# Designing a minibinder against a putative Actinomycetes methyltransferase

This site on a putative methyltransferase from Actinomycetes mixes aromatic and aliphatic side chains with arginines and carboxylates. A binder must cover the oily surfaces without leaving charges buried and unpaired. All structures and changes in binding described here come from computation, not measurement.

Target sequence: MTRPFYTSHADLYDKLITDPVEPWVAAVHALLGGVPARSPGAGRAPSEGAPARILDAGCGTGRHAAALIALGHRVDLADASAELLALAARRCPGARTMLVDLCAWQPPPDYDAVACRGVLNDMITDEDRAAAVTALASALRPGGRLFLDVRDAAATRARSVTRLSYTSHASWDGGLLTIAEQFGDEPVHHFTMRPWTIAELTSRLTANGLTGITIDPGVGRRTPDRLFVTATRAMPGL

Starting three-helix binder: MRLTRRQRDFLDRARRRLRALYRVFRSIAEAEDGDEGQLARILLHIARIFREAKRYFGWDDGEYDAFVRRSFEQMFN

The two are predicted to dock like this:
């Protein structure tokens, strides 16, 4: 399990974290246009400027959630780290926070949208992958929309990288990408992730009743090995 | 504050490690194809160095905060 890398001084670390939030936030915001009103005759739909109820699943320090809130949405924050949630709560005053493990969570279907950026690559076992996708899908109301960022197994390469005093060595062990990296004379750090094939992701989304699956290059990412994936929770039949 | 030789050597080593990590961080961050996962892991190493220093010196929260803030100022300049 990947742990959050800091527990304090979020404002200082945020000065180092320069990745833009706007591309992801704009993509999610624009695509809420496919989310219908909760019932016929209810007020405006999210696509008509009404606030959407959004779950940021794996919210980290709340950078993306804060930007969605600034656009007028109501964002709830979920993360497995109490330390990250405390930082996110300070950034997003008044937002609901939930300390959850996606692999052991059964949320009610309360959300117009669920956003989960980059967290699913840490789901190593088939059981954890199934449970996490089920949790995300279960959080959506009928007609609600899921927004994912995952690492694409087909585009991810096992390479050796040298950059100044940094070295890393990646290798495949079946579907797992294992990485040994070292910064100068620091101890070697080992970690593992499991990138996603499109076939597996599509299968798990479909198994949870999600439809209208779209798959595009990653949004707000520097490398071509990420996917931006959207799906809609099916409305019940008449 | 007056430091022993052992304490000074620890701090000098921590500063060298932080500078090396920051240079790698900037190199990746400025590259068009820089990997955000590598950036996140470098920040974990930086945070670990700060925690090691706090533990080694037994700093209270104010002393620790001052060290962290000075270190970030040096990284940005």
């Amino acid at each position: 399990m990947t742990r959050p890398f800091y527990t304090s001084h979020a404002d200082l670390y945020d000065k180092l974290i320069t990745d833009p939030v706007e591309p992801w936030v704009a993509a999610v915001h624009a695509l809420l246009g496919g989310v219908p009103a909760r019932s016929p005759g209810a007020g405006r739909a999210p696509s008509e400027g009404a606030p959407a109820r959004i779950l940021d699943a794996g919210c980290g320090t709340g950078r993306h959630a804060a930007a969605l809130i600034a656009l007028g949405h109501r964002v709830d924050l979920a993360d497995a780290s109490a330390e990250l949630l405390a930082l996110a709560a300070r950034r997003c005053p008044g937002a609901r926070t939930m300390l959850v493990d996606l692999c052991a969570w059964q949320p009610p279907p309360d959300y117009d949208a669920v956003a989960c950026r980059g967290v699913l690559n840490d789901m190593i076992t088939d059981e954890d992958r199934a449970a996490a996708v089920t949790a995300l899908a279960s959080a959506l109301r009928p007609g609600g929309r899921l927004f994912l960022d995952v690492r694409d197994a087909a585009a991810t390469r096992a390479r050796s990288v040298t950059r100044l005093s940094y070295t890393s060595h990646a290798s495949w062990d079946g579907g797992l990408l294992t990485i040994a990296e070292q910064f100068g004379d620091e101890p070697v750090h080992h970690f593992t992730m499991r990138p996603w094939t499109i076939a597996e992701l599509t299968s798990r989304l479909t198994a949870n009743g999600l439809t209208g699956i779209t798959i595009d290059p990653g949004v707000g990412r520097r490398t071509p090995d990420r996917l931006f994936v959207t799906a809609t929770r099916a409305m019940p039949g008449l | 504050m007056r430091l022993t030789r052992r304490q000074r050597d620890f701090l000098d080593r921590a500063r060298r490690r932080l500078r090396a990590l920051y240079r790698v961080f900037r190199s990746i961050a400025e590259a068009e194809d820089g990997d955000e996962g590598q950036l996140a892991r470098i920040l974990l190493h930086i945070a670990r160095i700060f925690r090691e220093a706090k533990r080694y010196f037994g700093w209270d929260d104010g002393e620790y905060d001052a060290f962290v803030r000075r270190s970030f100022e040096q990284m940005f300049n």

Each trial makes replacements in the parent sequence, the best binder design so far.

## Trial 1: Leu43 to Ile, Ala47 to Phe, Phe76 to Ala

Binder Leu43 rests against target Tyr13, Leu16 and Ile17, Ala47 against Tyr13, and Phe76 against Lys15 and Leu16. Predicted binding is essentially unchanged, and the parent stays. Ile43 loses target Leu16 and Ala76 has no lasting contact, but Phe47 reaches target Leu87, so gains and losses may cancel.

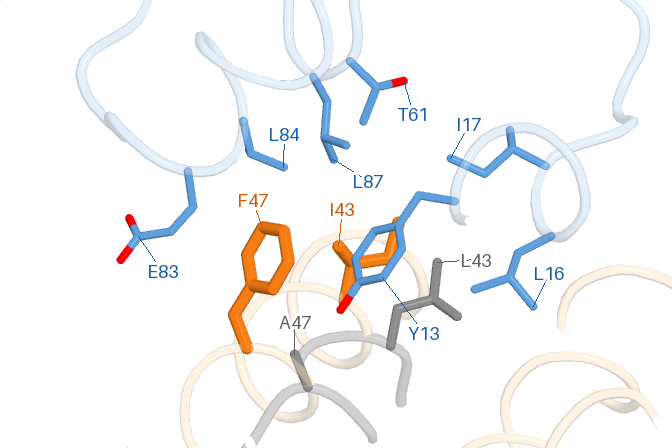
Leu43 to Ile and Ala47 to Phe near target Tyr13, Ile17 and Leu87, with old side chains gray, new ones orange and target residues blue. Here and below, any dashes link polar atoms that lie close in one sampled model; the text counts only contacts that most of the models share.

## Trial 2: Val24 to Trp, Leu43 to Met, Phe72 to Leu

Binder Val24 meets target Leu164 and Tyr166, while Leu43 and Phe72 share target Tyr13 and Leu16. The variant comes out behind in the prediction and is dropped. It cannot be placed reliably on the target, so contacts offer no explanation.

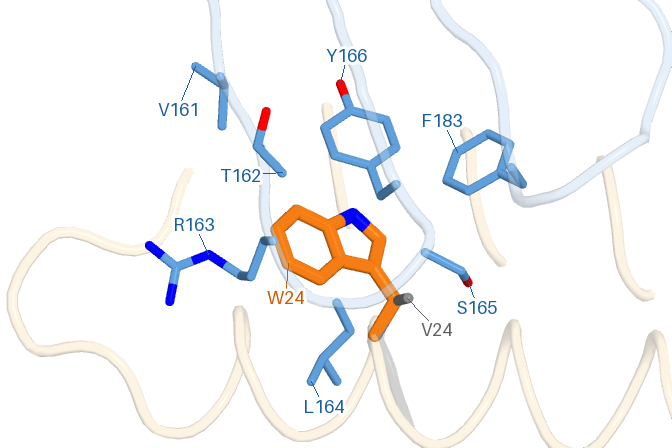
Val24 to Trp, overlaid on the parent's pose, near target Leu164 and Tyr166.

## Trial 3: Phe72 to Val

Binder Phe72, in helix 3, covers target Leu12, Tyr13 and Leu16. The prediction comes out level, leaving the parent in place. Valine keeps only Leu12, suggesting that the ring is dispensable here.

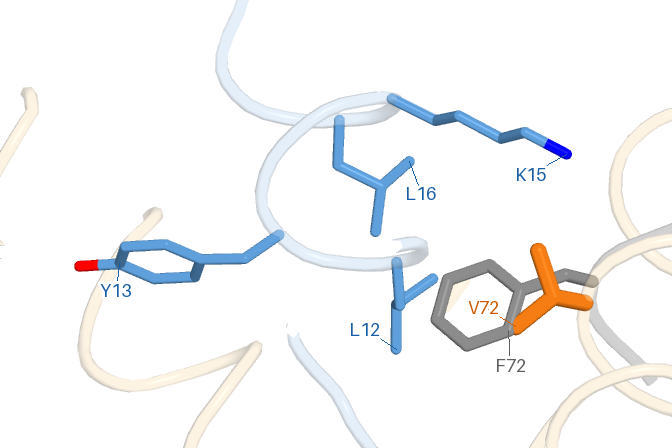
Phe72 to Val beside target Leu12, Tyr13 and Leu16.

## Trial 4: Phe76 to Tyr

Near the binder's C-terminus, Phe76 lies against target Lys15 and Leu16. Predicted binding hardly moves, and the parent stays. Tyrosine trades the Leu16 contact for a hydrogen bond to the target's Leu12 backbone, apparently an even exchange.

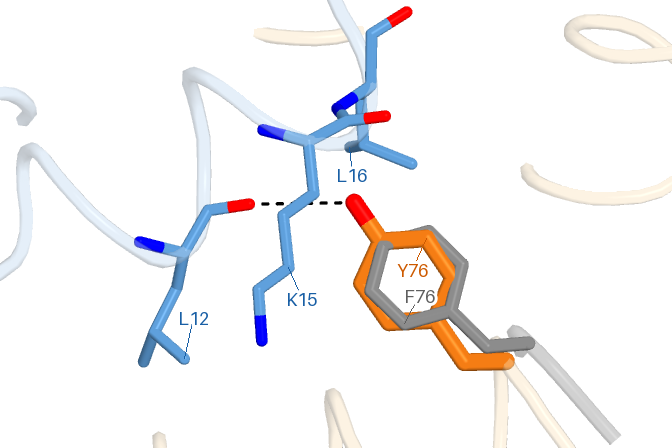
Phe76 to Tyr beside target Leu12, Lys15 and Leu16.

## Trial 5: Leu21 to Met, Leu39 to Gln

Binder Leu21 contacts target Phe183, and Leu39 grazes target Arg222. The variant is a better predicted binder and becomes the parent. Met21 retains Phe183, while Gln39 brushes target Asp19 and Arg222. An amide may suit these charged neighbors better than leucine, though neither replacement is isolated here.

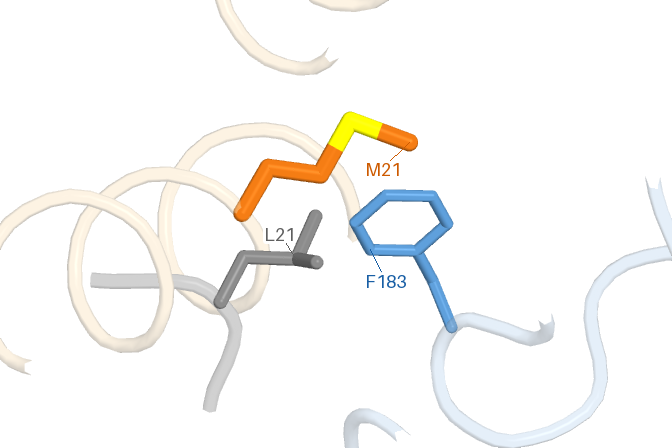
Leu21 to Met beside target Phe183.

## Trial 6: Phe76 to Gln

Binder Phe76 again starts against target Lys15 and Leu16. Glutamine comes out ahead in the prediction and is carried forward. It only skims Leu16, so contacts do not explain the gain. Since alanine and tyrosine were tolerated, ring packing here probably contributes little.

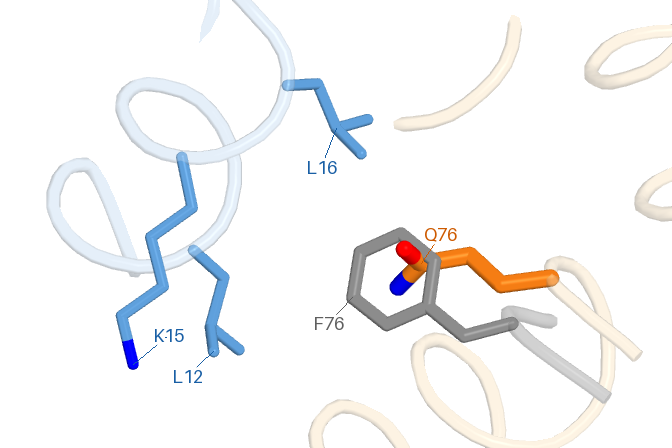
Phe76 to Gln beside target Lys15 and Leu16.

## Trial 7: Ala31 to Val, Asp33 to Arg, Arg41 to Met

In the binder's first loop, Ala31 makes a backbone hydrogen bond to target Arg222, and Asp33 pairs with target Arg163. Binder Arg41 pairs with target Glu181 and leans on Phe191. This is a far poorer predicted binder and is discarded. All those interactions disappear. Losing two salt bridges while adding a positive charge near target arginines is a likely cause.

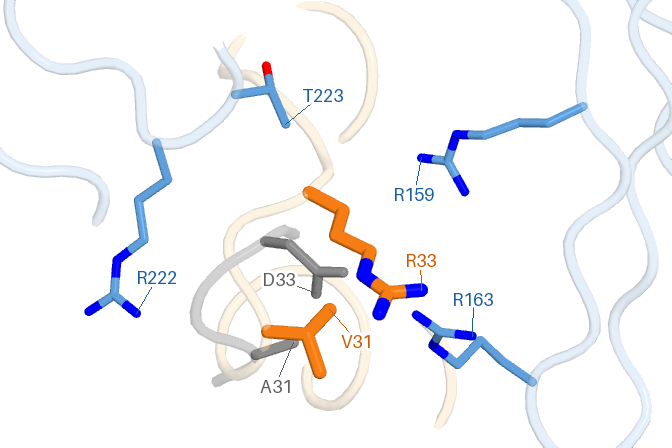
Asp33 to Arg and Ala31 to Val near target Arg159, Arg163 and Arg222.

## Trial 8: Ser27 to Arg, Ala47 to Leu, Arg48 to Phe

Binder Ser27 grazes target Arg163, Ala47 touches target Tyr13, and Arg48 hydrogen-bonds to target His189. The set falls behind in the prediction and is not kept. Leu47 retains Tyr13, but Phe48 finds no steady partner and Arg27 lies against target Arg163 and Leu164. The lost hydrogen bond or the neighboring positive charges could be responsible.

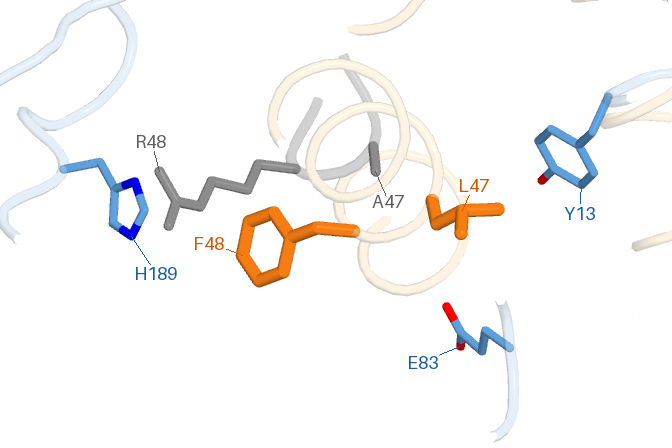
Ala47 to Leu and Arg48 to Phe near target Tyr13 and His189.

## Trial 9: Phe25 to Lys, Phe72 to Tyr, Met75 to Tyr

Binder Phe25 and Phe72 both cover target Leu16, which Met75 just reaches. The result is a poorer predicted binder, so the parent stands. Lys25 hydrogen-bonds to the target's Leu16 backbone, Tyr72 gives up target Tyr13 and Leu16 while bonding to Lys15, and Tyr75 has no lasting contact. Added polarity may fit this oily patch badly.

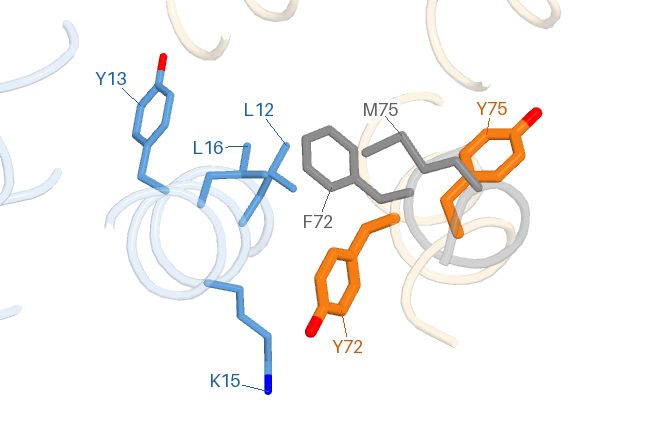
Phe72 to Tyr and Met75 to Tyr near target Leu12, Lys15 and Leu16.

## Trial 10: Phe25 to Tyr

Binder Phe25, in helix 1, rests on target Leu16. The prediction is a draw, and phenylalanine stays. Tyrosine keeps that contact and adds a hydrogen bond to the Leu16 backbone, which may only repay the cost of taking its hydroxyl out of water.

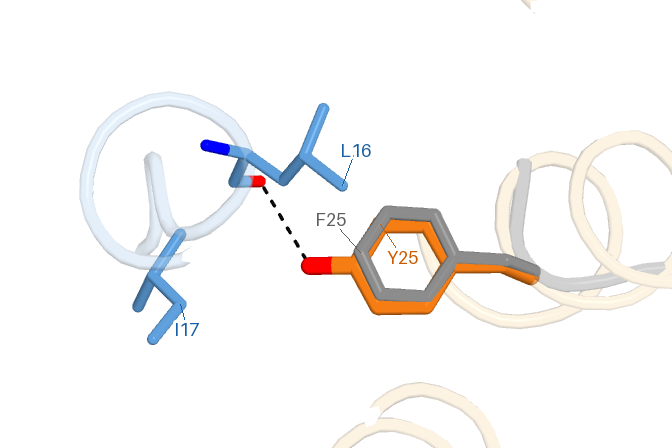
Phe25 to Tyr beside target Leu16 and Ile17.

## Trial 11: Gly34 to Asp, Leu43 to Ile

Binder Gly34 skims target Arg222 and Thr223, and Leu43 contacts target Leu16 and Ile17. The pair comes out behind in the prediction and is dropped. The binder shifts, Ile43 swaps target Leu16 for Tyr13, and Asp34 approaches target Asp19. Since Ile43 was tolerated in trial 1, repulsion or lost glycine flexibility is the likelier cause.

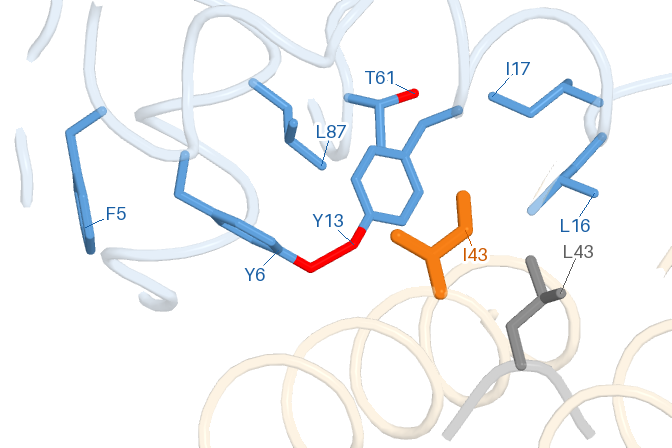
Leu43 to Ile near target Tyr13, Leu16 and Ile17.

## Trial 12: Val24 to Phe, Ala29 to Trp, Ala31 to Glu

Binder Val24 touches target Leu164, Tyr166 and Phe183, while the Ala29 and Ala31 backbones bond to target Arg222. The variant is a poorer predicted binder and is set aside. Phe24 exchanges target Leu164 for Arg163, Trp29 adds packing against target Asp19 and Arg222, and Glu31 loses the backbone bond. That loss, or crowding by the rings, may outweigh the new contacts.

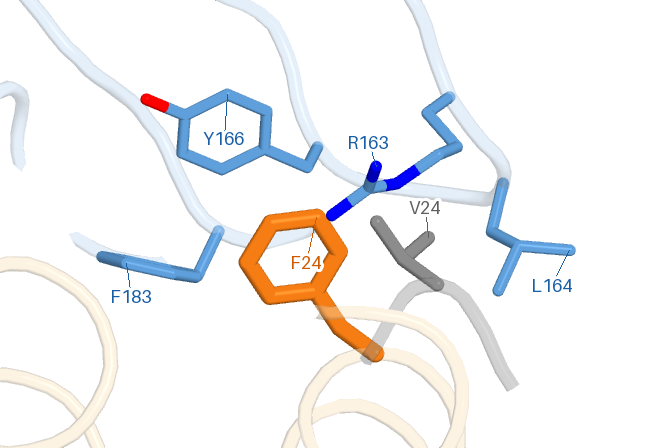
Val24 to Phe among target Arg163, Tyr166 and Phe183.

## Trial 13: Ile28 to Phe, Gln38 to Val

Binder Ile28 lies along target Arg163, with a backbone bond to Arg222. Binder Gln38 brushes target Val161, Tyr166 and Ser168. The prediction puts this variant ahead, making it the parent. Phe28 preserves its contacts, and both new side chains press against target Tyr166. Fuller nonpolar coverage of that ring plausibly explains the gain.

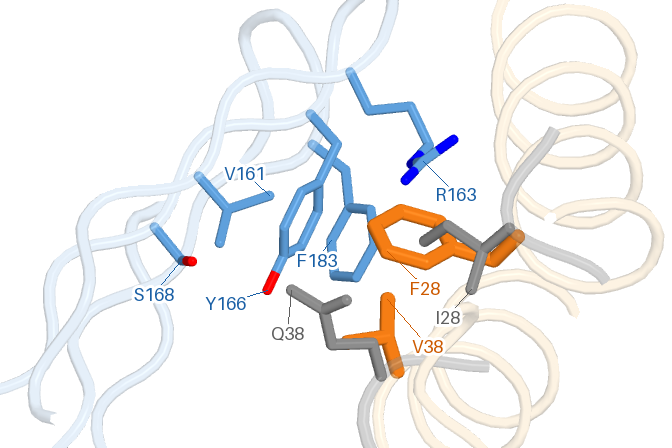
Ile28 to Phe and Gln38 to Val around target Arg163 and Tyr166.

## Trial 14: Val24 to Ile, Ala40 to Met, Ile42 to Ala

Binder Val24 now contacts target Tyr166, Ile42 contacts target Phe183, and Ala40 has no steady partner. Together the replacements give a better predicted binder and are kept. Met40 reaches target Thr61 and Ala42 retains Phe183, which binder Ile24, Val38 and Arg41 now also touch. Shrinking position 42 may let its neighbors close around the ring.

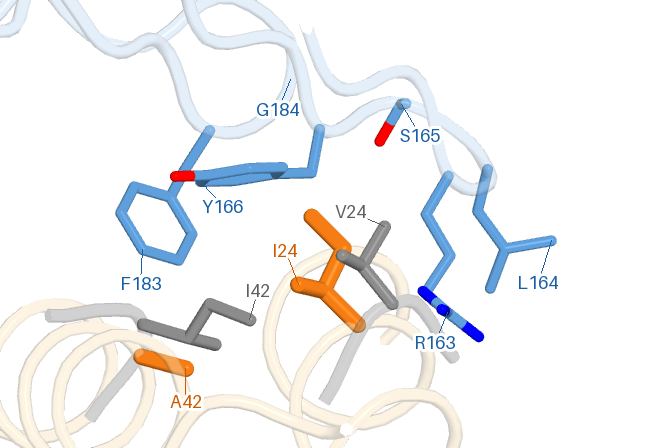
Val24 to Ile and Ile42 to Ala near target Tyr166 and Phe183.

## Trial 15: Ala20 to Phe, Ala47 to Ser, Arg51 to Val

Binder Ala20 grazes target Ser165, Ala47 meets target Tyr6, and Arg51 lies on target Phe5. This variant trails in the prediction and is dropped. Phe20 gains nothing, Ser47 moves to Phe5, and Val51 scarcely reaches it. Binder Ile46 and Phe72 also lose target Tyr13, suggesting looser aromatic packing.

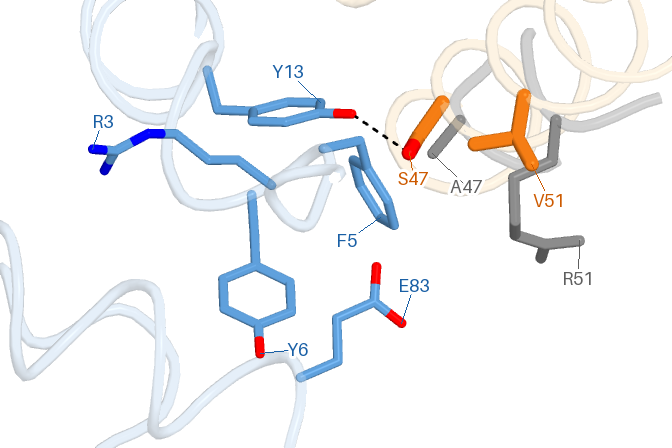
Ala47 to Ser and Arg51 to Val near target Phe5, Tyr6 and Tyr13.

## Trial 16: Met21 to Leu

Binder Met21 touches target Phe183 and Glu186. Restoring leucine leaves predicted binding about the same, so methionine stays. Leucine retains only Phe183. This hints that Gln39 mattered more in trial 5, although the surrounding sequence has since changed.

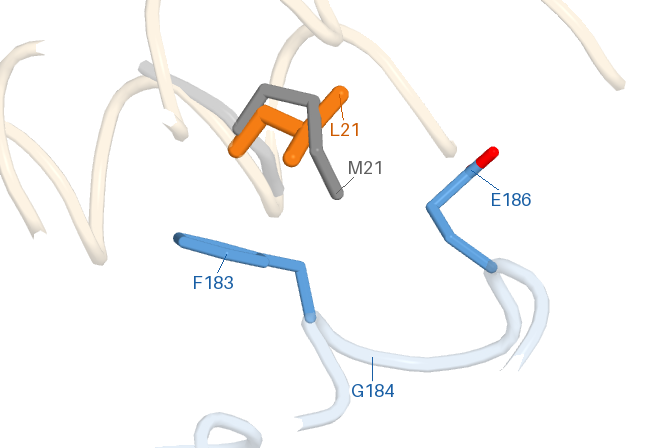
Met21 to Leu beside target Phe183 and Glu186.

## The resulting design

The best design comes from trial 14 and combines the replacements of trials 5, 6, 13 and 14. It is a far better predicted binder than the start, with a confidently modelled interface.

Final sequence: MRLTRRQRDFLDRARRRLRAMYRIFRSFAEAEDGDEGVQMRALLHIARIFREAKRYFGWDDGEYDAFVRRSFEQMQN

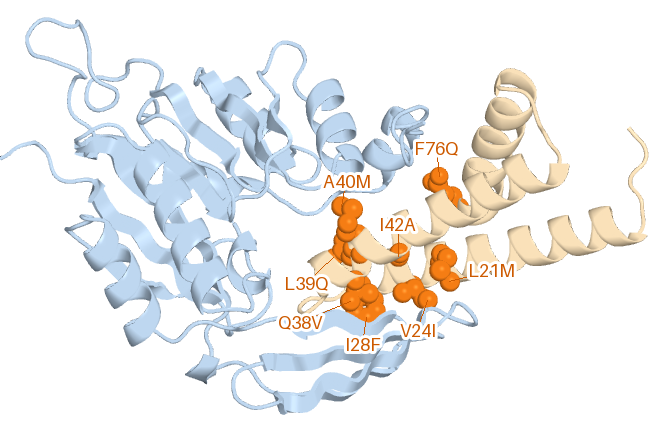
The final complex, with target pale blue, binder pale orange and side chains that differ from the start as orange spheres.

## What this target wants from a binder

The predictions favor nonpolar coverage of target Tyr166 and Phe183 by binder Ile24, Phe28, Val38 and a small Ala42, with methionine or leucine at 21. Binder Phe25, Leu43 and Phe72 cover a second patch around target Tyr13 and Leu16, though Tyr25 and Val72 are each tolerated. Met40 extends the interface to target Thr61, and glutamine is favored at 76 and probably 39.

They also favor keeping complementary charges: binder Asp33, Asp35, Arg41 and Arg48 pair with target Arg163, Arg151, Glu181 and Glu186, respectively. The binder backbone at 28, 29 and 31 should remain available to target Arg222.

The modelled results argue against large aromatics at binder position 24, arginine at 27 or 33, and aspartate at 34. These cautions remain tentative, because each replacement was tried only alongside others.